An arginine projecting from a helix marks this site on the target, a BolA family transcriptional regulator. The binder is an antibody Fv, and both of its chains meet that arginine.

Target sequence: MTYAERMRHKLTEGLAPARLEIEDDSNRHHGHAGSHPSGETHFTVRVVSEKFRGLGRVARQRLVYGLLKDELTERVHALALETKAPGE

Starting design: VH: QVQLVQSGAEVKKPGASVKVSCKASGYTFTDYNIHWVRQAPGQGLEWMGWIDPSDGETNYAQKVQGRVTMTADTSTSTAYMDLRSLRSDDTAVYYCARYDVRTDDHVWGQGTTVTVSS VL: DIVMTQTPLSLSVTPGQPASISCKSSQSLTYLGYLKFLYWYLQKPGQPPQLLIYEASKRASGVPDRFSGSGSGTDFTLKISRVEAEDVGIYYCMQVLGEEETFGQGTKVEIK

In silico complex, binder last:
Amino acid sequence: MTYAERMRHKLTEGLAPARLEIEDDSNRHHGHAGSHPSGETHFTVRVVSEKFRGLGRVARQRLVYGLLKDELTERVHALALETKAPGE
Amino acid sequence: QVQLVQSGAEVKKPGASVKVSCKASGYTFTDYNIHWVRQAPGQGLEWMGWIDPSDGETNYAQKVQGRVTMTADTSTSTAYMDLRSLRSDDTAVYYCARYDVRTDDHVWGQGTTVTVSS
Amino acid sequence: DIVMTQTPLSLSVTPGQPASISCKSSQSLTYLGYLKFLYWYLQKPGQPPQLLIYEASKRASGVPDRFSGSGSGTDFTLKISRVEAEDVGIYYCMQVLGEEETFGQGTKVEIK
Repeated sequence: MTYAERMRHKLTEGLAPARLEIEDDSNRHHGHAGSHPSGETHFTVRVVSEKFRGLGRVARQRLVYGLLKDELTERVHALALETKAPGE
Repeated sequence: QVQLVQSGAEVKKPGASVKVSCKASGYTFTDYNIHWVRQAPGQGLEWMGWIDPSDGETNYAQKVQGRVTMTADTSTSTAYMDLRSLRSDDTAVYYCARYDVRTDDHVWGQGTTVTVSS
Repeated sequence: DIVMTQTPLSLSVTPGQPASISCKSSQSLTYLGYLKFLYWYLQKPGQPPQLLIYEASKRASGVPDRFSGSGSGTDFTLKISRVEAEDVGIYYCMQVLGEEETFGQGTKVEIK
């Protein structure tokens, strides 16, 4: 299972998102600190979930990072996050 | 290694504007928000807002809404906070901060003293 | 806005003795039963704030183990098991749950 597939699974279970987009950006960061020859080190995640309603920016990021802590510990160096509630 | 270095002290008159800079180094500037927090003399910390350098999105505290503009220049890795229509109660030390939500690495600038007096 | 109330506002502690600071929030900072959106900072004289505790109970890197955080819901506590001279300063709790981040009023800790 790729890291993208693992993250999709965990975000789907944890956030029940109305929309979820995961983009591997690792090639744009090749040669940077934290890059890996097989990629999957840098991602853009765009997620729409009712679970974000009423949460501030830091809280939304903490929620996502908490769900993905294993992936962030093992391989994923950076996440660019777009976190919205429906209608935002 | 991660650093936020702010511009120097400012003295302003009521009604003027001030623009404080915050230069980031040691990380990918667009990966993290920059928060602005101020502290009036002898007072506690007051959050002013954040900017996302990747797309310029901002969120401002209600107390300063309409008077503040936060911007980011990705070519210089520098965030700016512009506060307009200054009043004497805007006298404070202004901090920029990067919160690293993945880890416990919170980095604060050294602070910029802004004095508003007639 | 989420209001953060610290008690006491000032503490005078004999070196080597414990200290305890309470922080209460106007609404729960525990989300999904386990995520705690409460931070503790120390601001030493003439310095910017530095992070001590994140997620209510986790020590930041380089923070001595004499600092511990606990609590959930609306009630949180910072404890210093043995206060040292370098611990002097103002301690702030901060919530990051809401769209506006807010701090407690601060607790000044002094050595007597």

All structures and binding effects described here come from computational prediction, not laboratory measurement. Numbering is sequential along each chain. Each candidate modifies the running best, initially the starting design, and is compared with it.

## Candidate 1

Could light-chain Glu101 to Leu boost affinity for the target?

Result: Yes, it is predicted to boost binding. Either side chain at this CDR-L3 position only grazes target Val58, so the contacts do not explain the gain, though removing a charge near a hydrophobic residue may help. The substitution is carried forward.

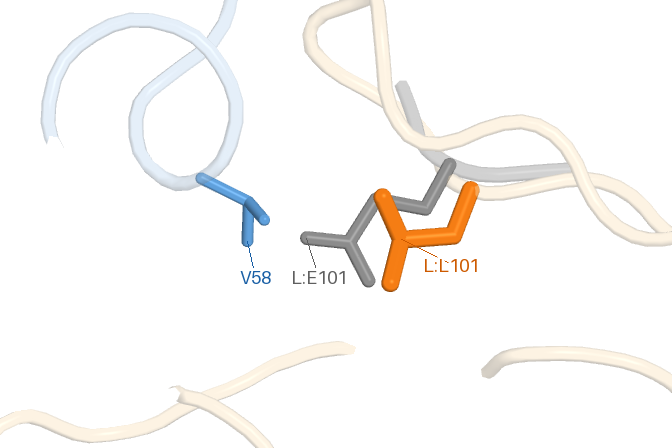
Light-chain Glu101 (gray) to Leu (orange), with target Val58 (blue). In every panel, a dashed line is a polar contact in that particular model; the discussion ignores those that don't recur across predictions.

## Candidate 2

How do light-chain Tyr34 to Phe and Glu99 to Ile alter the interaction?

Result: The modelled interaction is essentially unaltered. Position 34 in CDR-L1 stays peripheral, brushing target Leu67 instead of Leu63. In CDR-L3, Ile99 sits more loosely against target Gly56 than the glutamate does, while light-chain Leu32 gains contact with target Leu63. Neither substitution is kept.

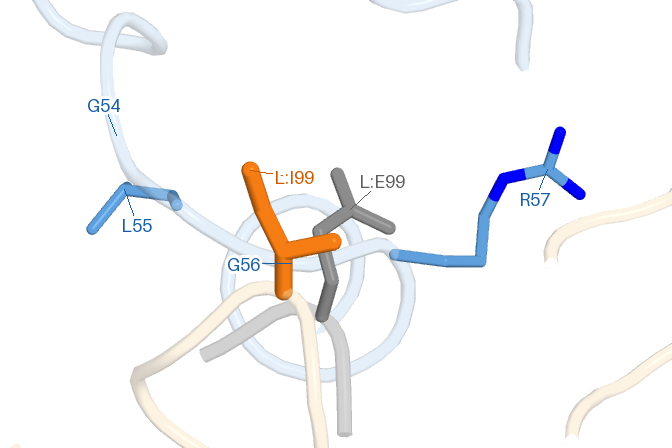
Light-chain Glu99 to Ile, with target Gly54, Leu55, Gly56 and Arg57.

## Candidate 3

Does combining light-chain Tyr34 to Leu with Phe37 to Leu improve binding?

Result: No, a large regression is predicted. Beforehand, these CDR-L1 residues skim target Leu63 and rest against target Ala59, respectively. Afterwards the binder cannot be placed reliably, so its contacts offer no explanation and neither substitution can be blamed alone. Both are dropped.

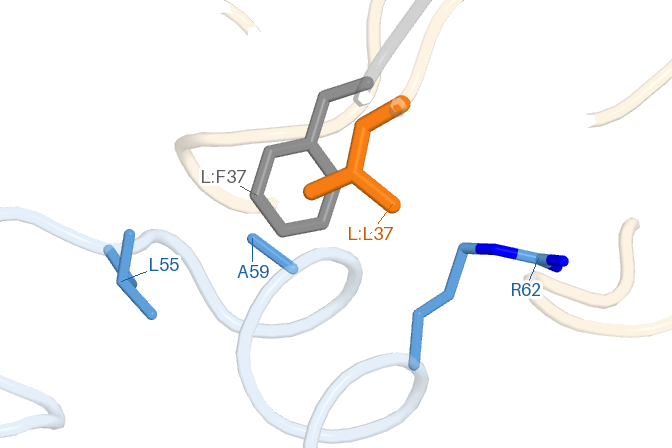
Light-chain Phe37 to Leu, overlaid on the running best's pose, with target Leu55, Ala59 and Arg62.

## Candidate 4

True or false: with light-chain Gly98 to Arg, the binder no longer binds as well as the running best?

Result: False; it is predicted to bind better. The CDR-L3 glycine hardly reaches target Gly56, whereas arginine hydrogen-bonds to the backbone of target Gly54, plausibly securing that loop. Light-chain Glu99 and heavy-chain Arg102 gain hydrogen bonds to the target backbone at Arg57 and Leu72, respectively, although light-chain Val96 loses its backbone bond to target Ala59. Arg98 is carried forward.

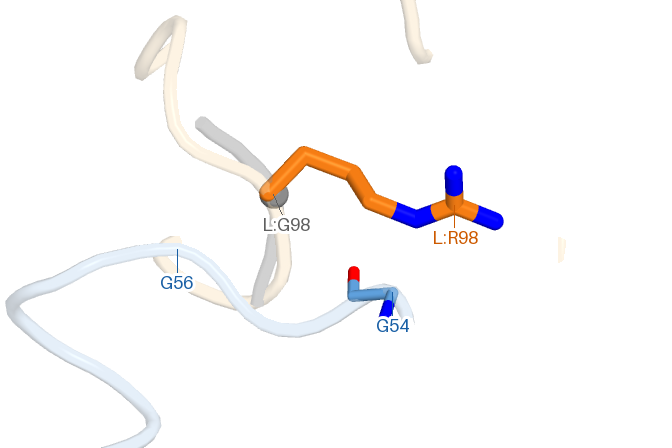
Light-chain Gly98 to Arg, with target Gly54 and Gly56.

## Candidate 5

What verdict would you give light-chain Leu97 to Trp?

Result: Unfavourable; computed binding goes down. Tryptophan preserves the contact with target Leu55 and the backbone hydrogen bond to target Gly56. However, light-chain Arg98 loses its bond to target Gly54, and light-chain Phe37 its packing against target Arg62, suggesting that the bulky ring disturbs its neighbours. Leu97 stays.

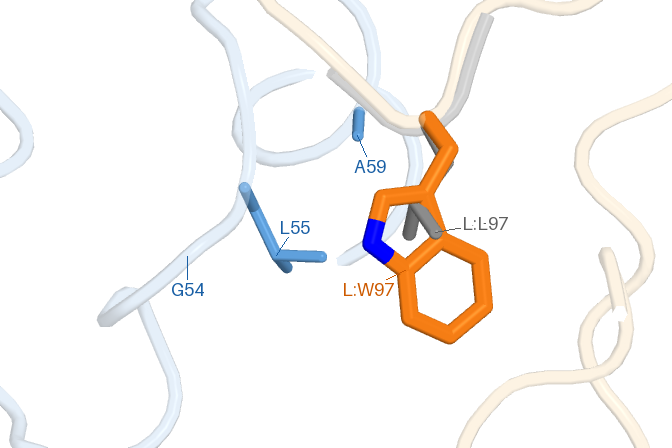
Light-chain Leu97 to Trp, with target Gly54, Leu55 and Ala59.

## Candidate 6

Could light-chain Tyr31 to Asp strengthen binding?

Result: No, predicted binding falls sharply. This CDR-L1 tyrosine lies against target Leu55 and hydrogen-bonds to the backbone of target Lys51. Aspartate retains only a faint touch on the leucine, probably being too short and polar for either role. Heavy-chain Arg102 also loses its bond to the backbone of target Val76. Tyr31 stays.

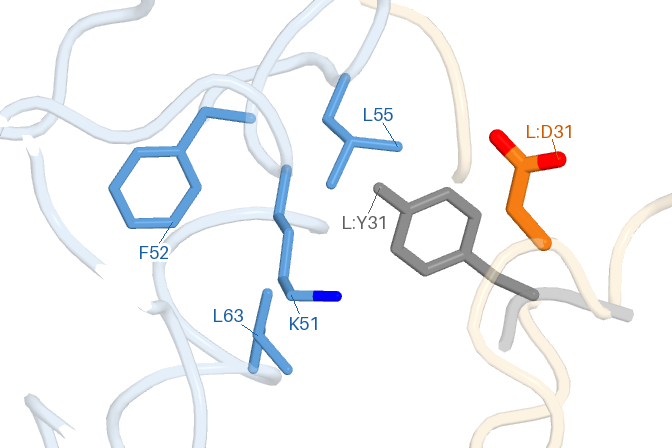
Light-chain Tyr31 to Asp, with target Lys51, Phe52, Leu55 and Leu63.

## Candidate 7

How do heavy-chain Asn33 to Asp and Val101 to Gln alter the interaction?

Result: The modelled interaction is enhanced. In CDR-H1, asparagine scarcely meets target Arg57, while aspartate packs against it, forms a salt bridge and hydrogen-bonds to target Gln61. Heavy-chain Asp52 also gains packing against that arginine. In CDR-H3, Gln101 keeps valine's contacts with target Gln61 and Tyr65 and meets target Arg62 through a backbone hydrogen bond rather than packing. Charge pairing is a plausible contributor, but neither substitution is tested alone. Both are carried forward.

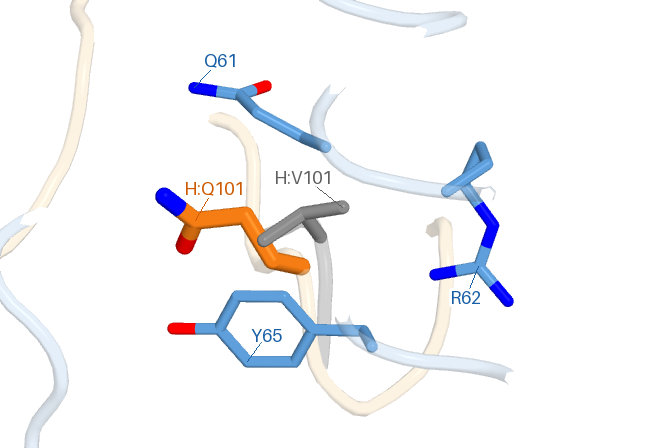
Heavy-chain Val101 to Gln, with target Gln61, Arg62 and Tyr65.

## Candidate 8

Does heavy-chain Asp52 to Tyr with light-chain Phe37 to Leu represent an improvement?

Result: No; predicted binding is about the same. Tyr52 in CDR-H2 lies against target Arg57 but gives up the salt bridge. Leu37 preserves the packing against target Ala59 and Arg62, hinting that this substitution alone does not explain candidate 3. Target Arg62 gains a hydrogen bond from heavy-chain Tyr99 and contact with light-chain Leu35, which may compensate. The running best stands.

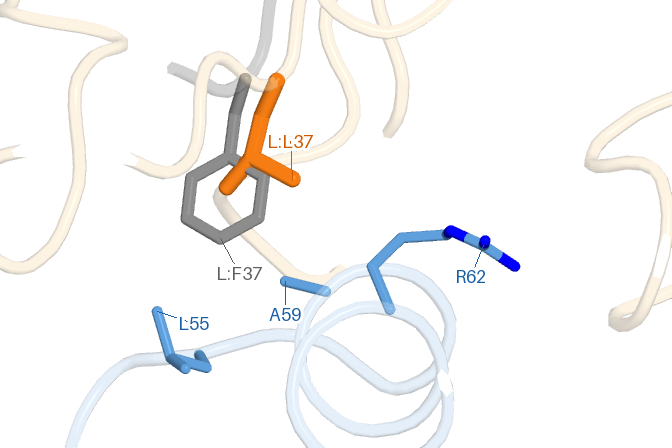
Light-chain Phe37 to Leu, with target Leu55, Ala59 and Arg62.

## Candidate 9

True or false: with heavy-chain Asp33 to Tyr and Gln101 to Tyr, the binder no longer binds as well as the running best?

Result: True, it is expected to bind less well. Tyr33 contacts target Arg57 with a hydrogen bond in place of the salt bridge, and heavy-chain Asp52 loses its hold on that arginine too. Tyr101 still meets target Arg62 and Tyr65, but both substituted positions let go of target Gln61. The rings may fit this polar network poorly. Both are dropped.

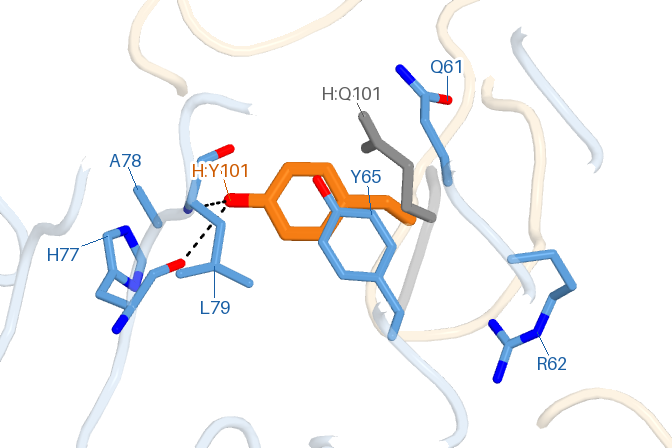
Heavy-chain Gln101 to Tyr, with target residues including Gln61, Arg62 and Tyr65.

## Candidate 10

What verdict would you give light-chain Arg98 to Lys?

Result: Neutral; computed binding is flat. Lysine loses arginine's packing against target Gly54 but keeps the hydrogen bond to its backbone, suggesting that either long, basic donor serves. Arg98 stays.

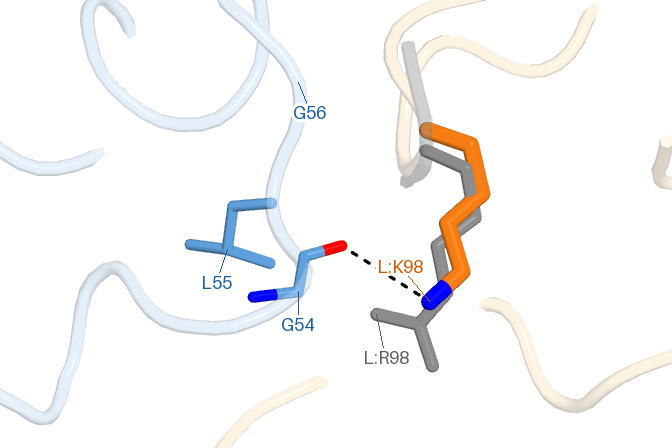
Light-chain Arg98 to Lys, with target Gly54, Leu55 and Gly56.

## Candidate 11

Could light-chain Leu97 to Val raise affinity?

Result: No, predicted binding stays level. Both residues hydrogen-bond to target Gly56 backbone to backbone, which may explain why a smaller side chain suffices, even though tryptophan's bulk appears disruptive. Leu97 is retained.

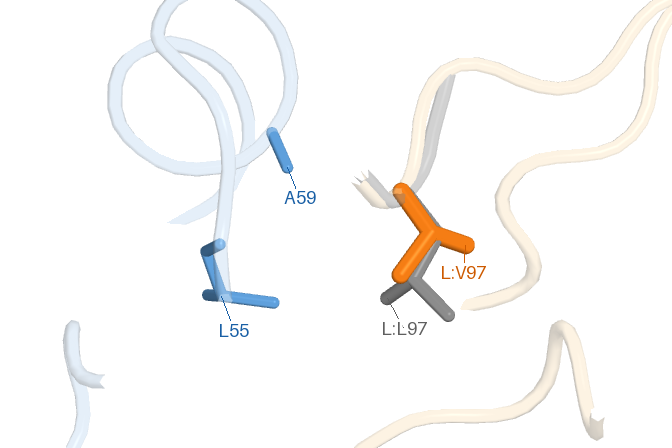
Light-chain Leu97 to Val, with target Leu55 and Ala59.

## Candidate 12

How do heavy-chain Asp31 to Val and Asp104 to Tyr alter the interaction?

Result: The modelled interaction is diminished. Val31 in CDR-H1 reaches target Ala78, where aspartate has no lasting contact. In CDR-H3, Tyr104 still lies against target Arg62 but trades a salt bridge for a hydrogen bond. That arginine also loses its bond to the heavy-chain Gln101 backbone and now sits near the positive light-chain Lys58. Poorer charge balance may outweigh the added packing. Neither substitution is kept.

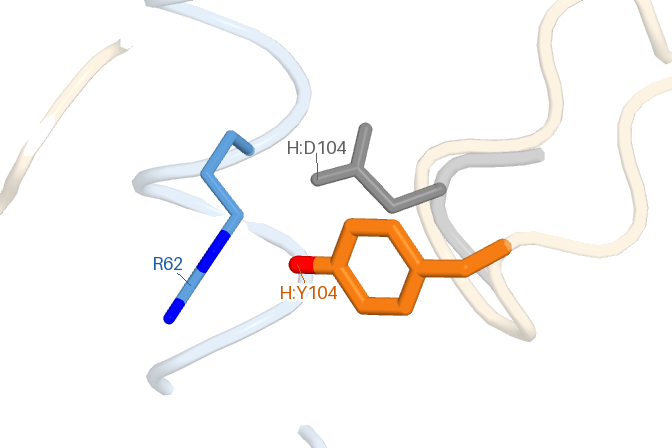
Heavy-chain Asp104 to Tyr, with target Arg62.

## Candidate 13

Does light-chain Tyr39 to Asp improve binding?

Result: No; predicted binding is neither better nor worse. The CDR-L1 tyrosine only skims target Val58 and Arg62, while aspartate forms a salt bridge with the latter. However, light-chain Glu55 loses its own bridge to that arginine, and heavy-chain Gln101 its backbone bond, so the changes may cancel. Tyr39 stays.

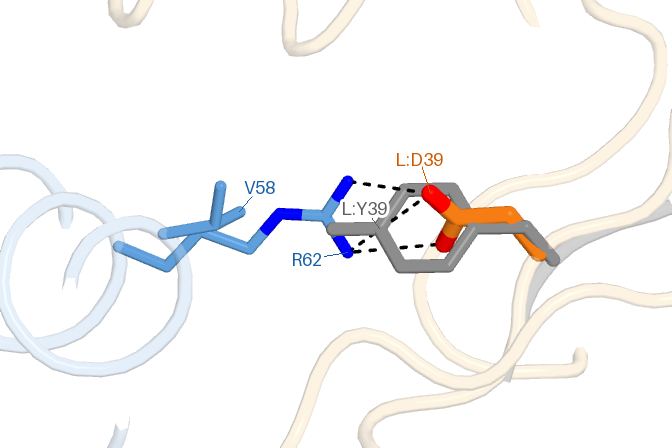
Light-chain Tyr39 to Asp, with target Val58 and Arg62.

## Candidate 14

True or false: with heavy-chain His35 to Leu and Asp104 to Gly, the binder no longer binds as well as the running best?

Result: True, computed binding is weaker. Position 35 in CDR-H1 loses a marginal contact with target Val58. Gly104 gives up the packing and salt bridge with target Arg62, and a new bond from the heavy-chain Arg102 backbone to that arginine apparently fails to compensate. As in candidate 12, Asp104 is implicated but not isolated. Both substitutions are dropped.

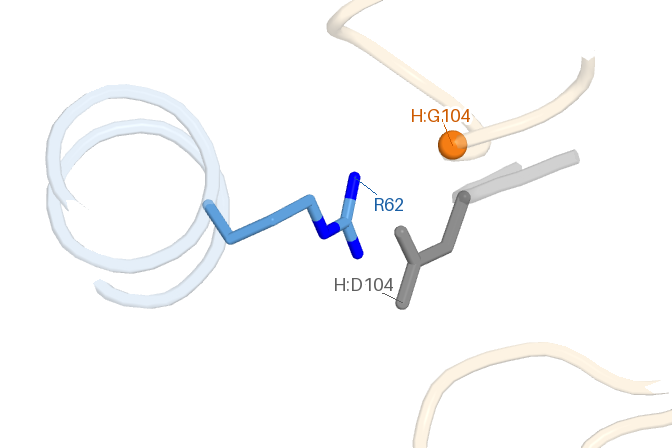
Heavy-chain Asp104 to Gly, with target Arg62.

## Candidate 15

What verdict would you give light-chain Glu99 to Lys?

Result: Neutral; predicted binding hardly moves. Glutamate rests against target Gly56 and hydrogen-bonds to the backbone of target Arg57, whereas lysine merely brushes the glycine. Together with candidate 2, this suggests a tolerant position. Glu99 stays.

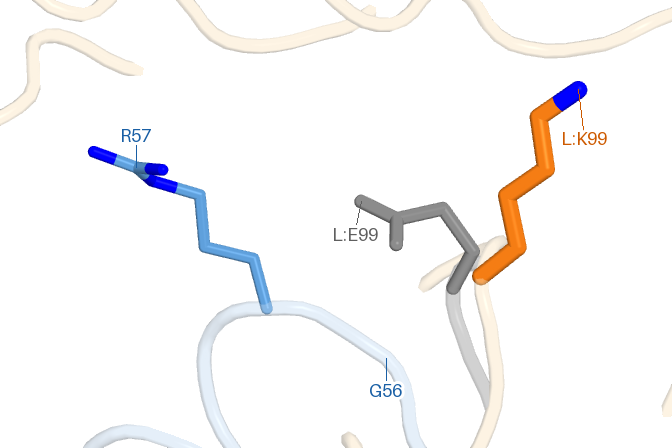
Light-chain Glu99 to Lys, with target Gly56 and Arg57.

## What this target wants

The overall best is candidate 7, predicted to bind far better than the start, with a confidently modelled interface. It carries light-chain Gly98 to Arg and Glu101 to Leu, plus heavy-chain Asn33 to Asp and Val101 to Gln.

Final design: VH: QVQLVQSGAEVKKPGASVKVSCKASGYTFTDYDIHWVRQAPGQGLEWMGWIDPSDGETNYAQKVQGRVTMTADTSTSTAYMDLRSLRSDDTAVYYCARYDQRTDDHVWGQGTTVTVSS VL: DIVMTQTPLSLSVTPGQPASISCKSSQSLTYLGYLKFLYWYLQKPGQPPQLLIYEASKRASGVPDRFSGSGSGTDFTLKISRVEAEDVGIYYCMQVLREELTFGQGTKVEIK

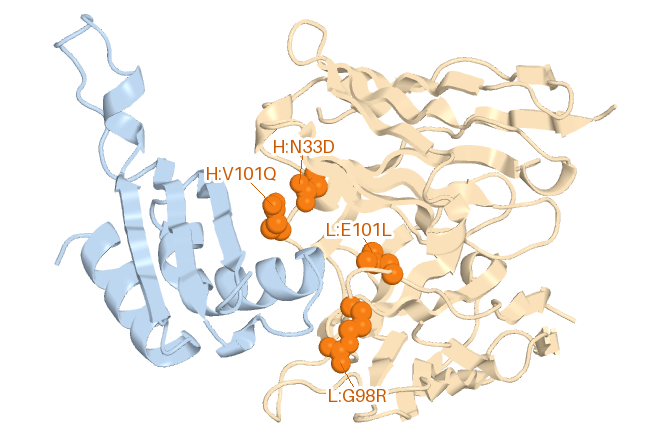
The final complex, with the target pale blue, the binder pale orange and side chains that differ from the start as orange spheres.

The predictions favour acidic partners for the target's Arg57 and Arg62. Heavy-chain Asp33, Asp52 and Glu57 pair with the former, beside heavy-chain Trp50, while heavy-chain Asp104 and light-chain Glu55 pair with the latter. Around target Gly54 and Leu55, they favour a hydrogen-bonding aromatic at light-chain 31, a modest aliphatic residue at 97 and a long, basic donor at 98. Leucine is preferred to glutamate at light-chain 101, and heavy-chain Gln101 and Arg102 cover target Tyr65.

The predictions argue against aspartate at light-chain 31, tryptophan at light-chain 97 and paired leucines at light-chain 34 and 37. Replacing heavy-chain Asp33 or Asp104 also looks costly, although that evidence comes only from double substitutions.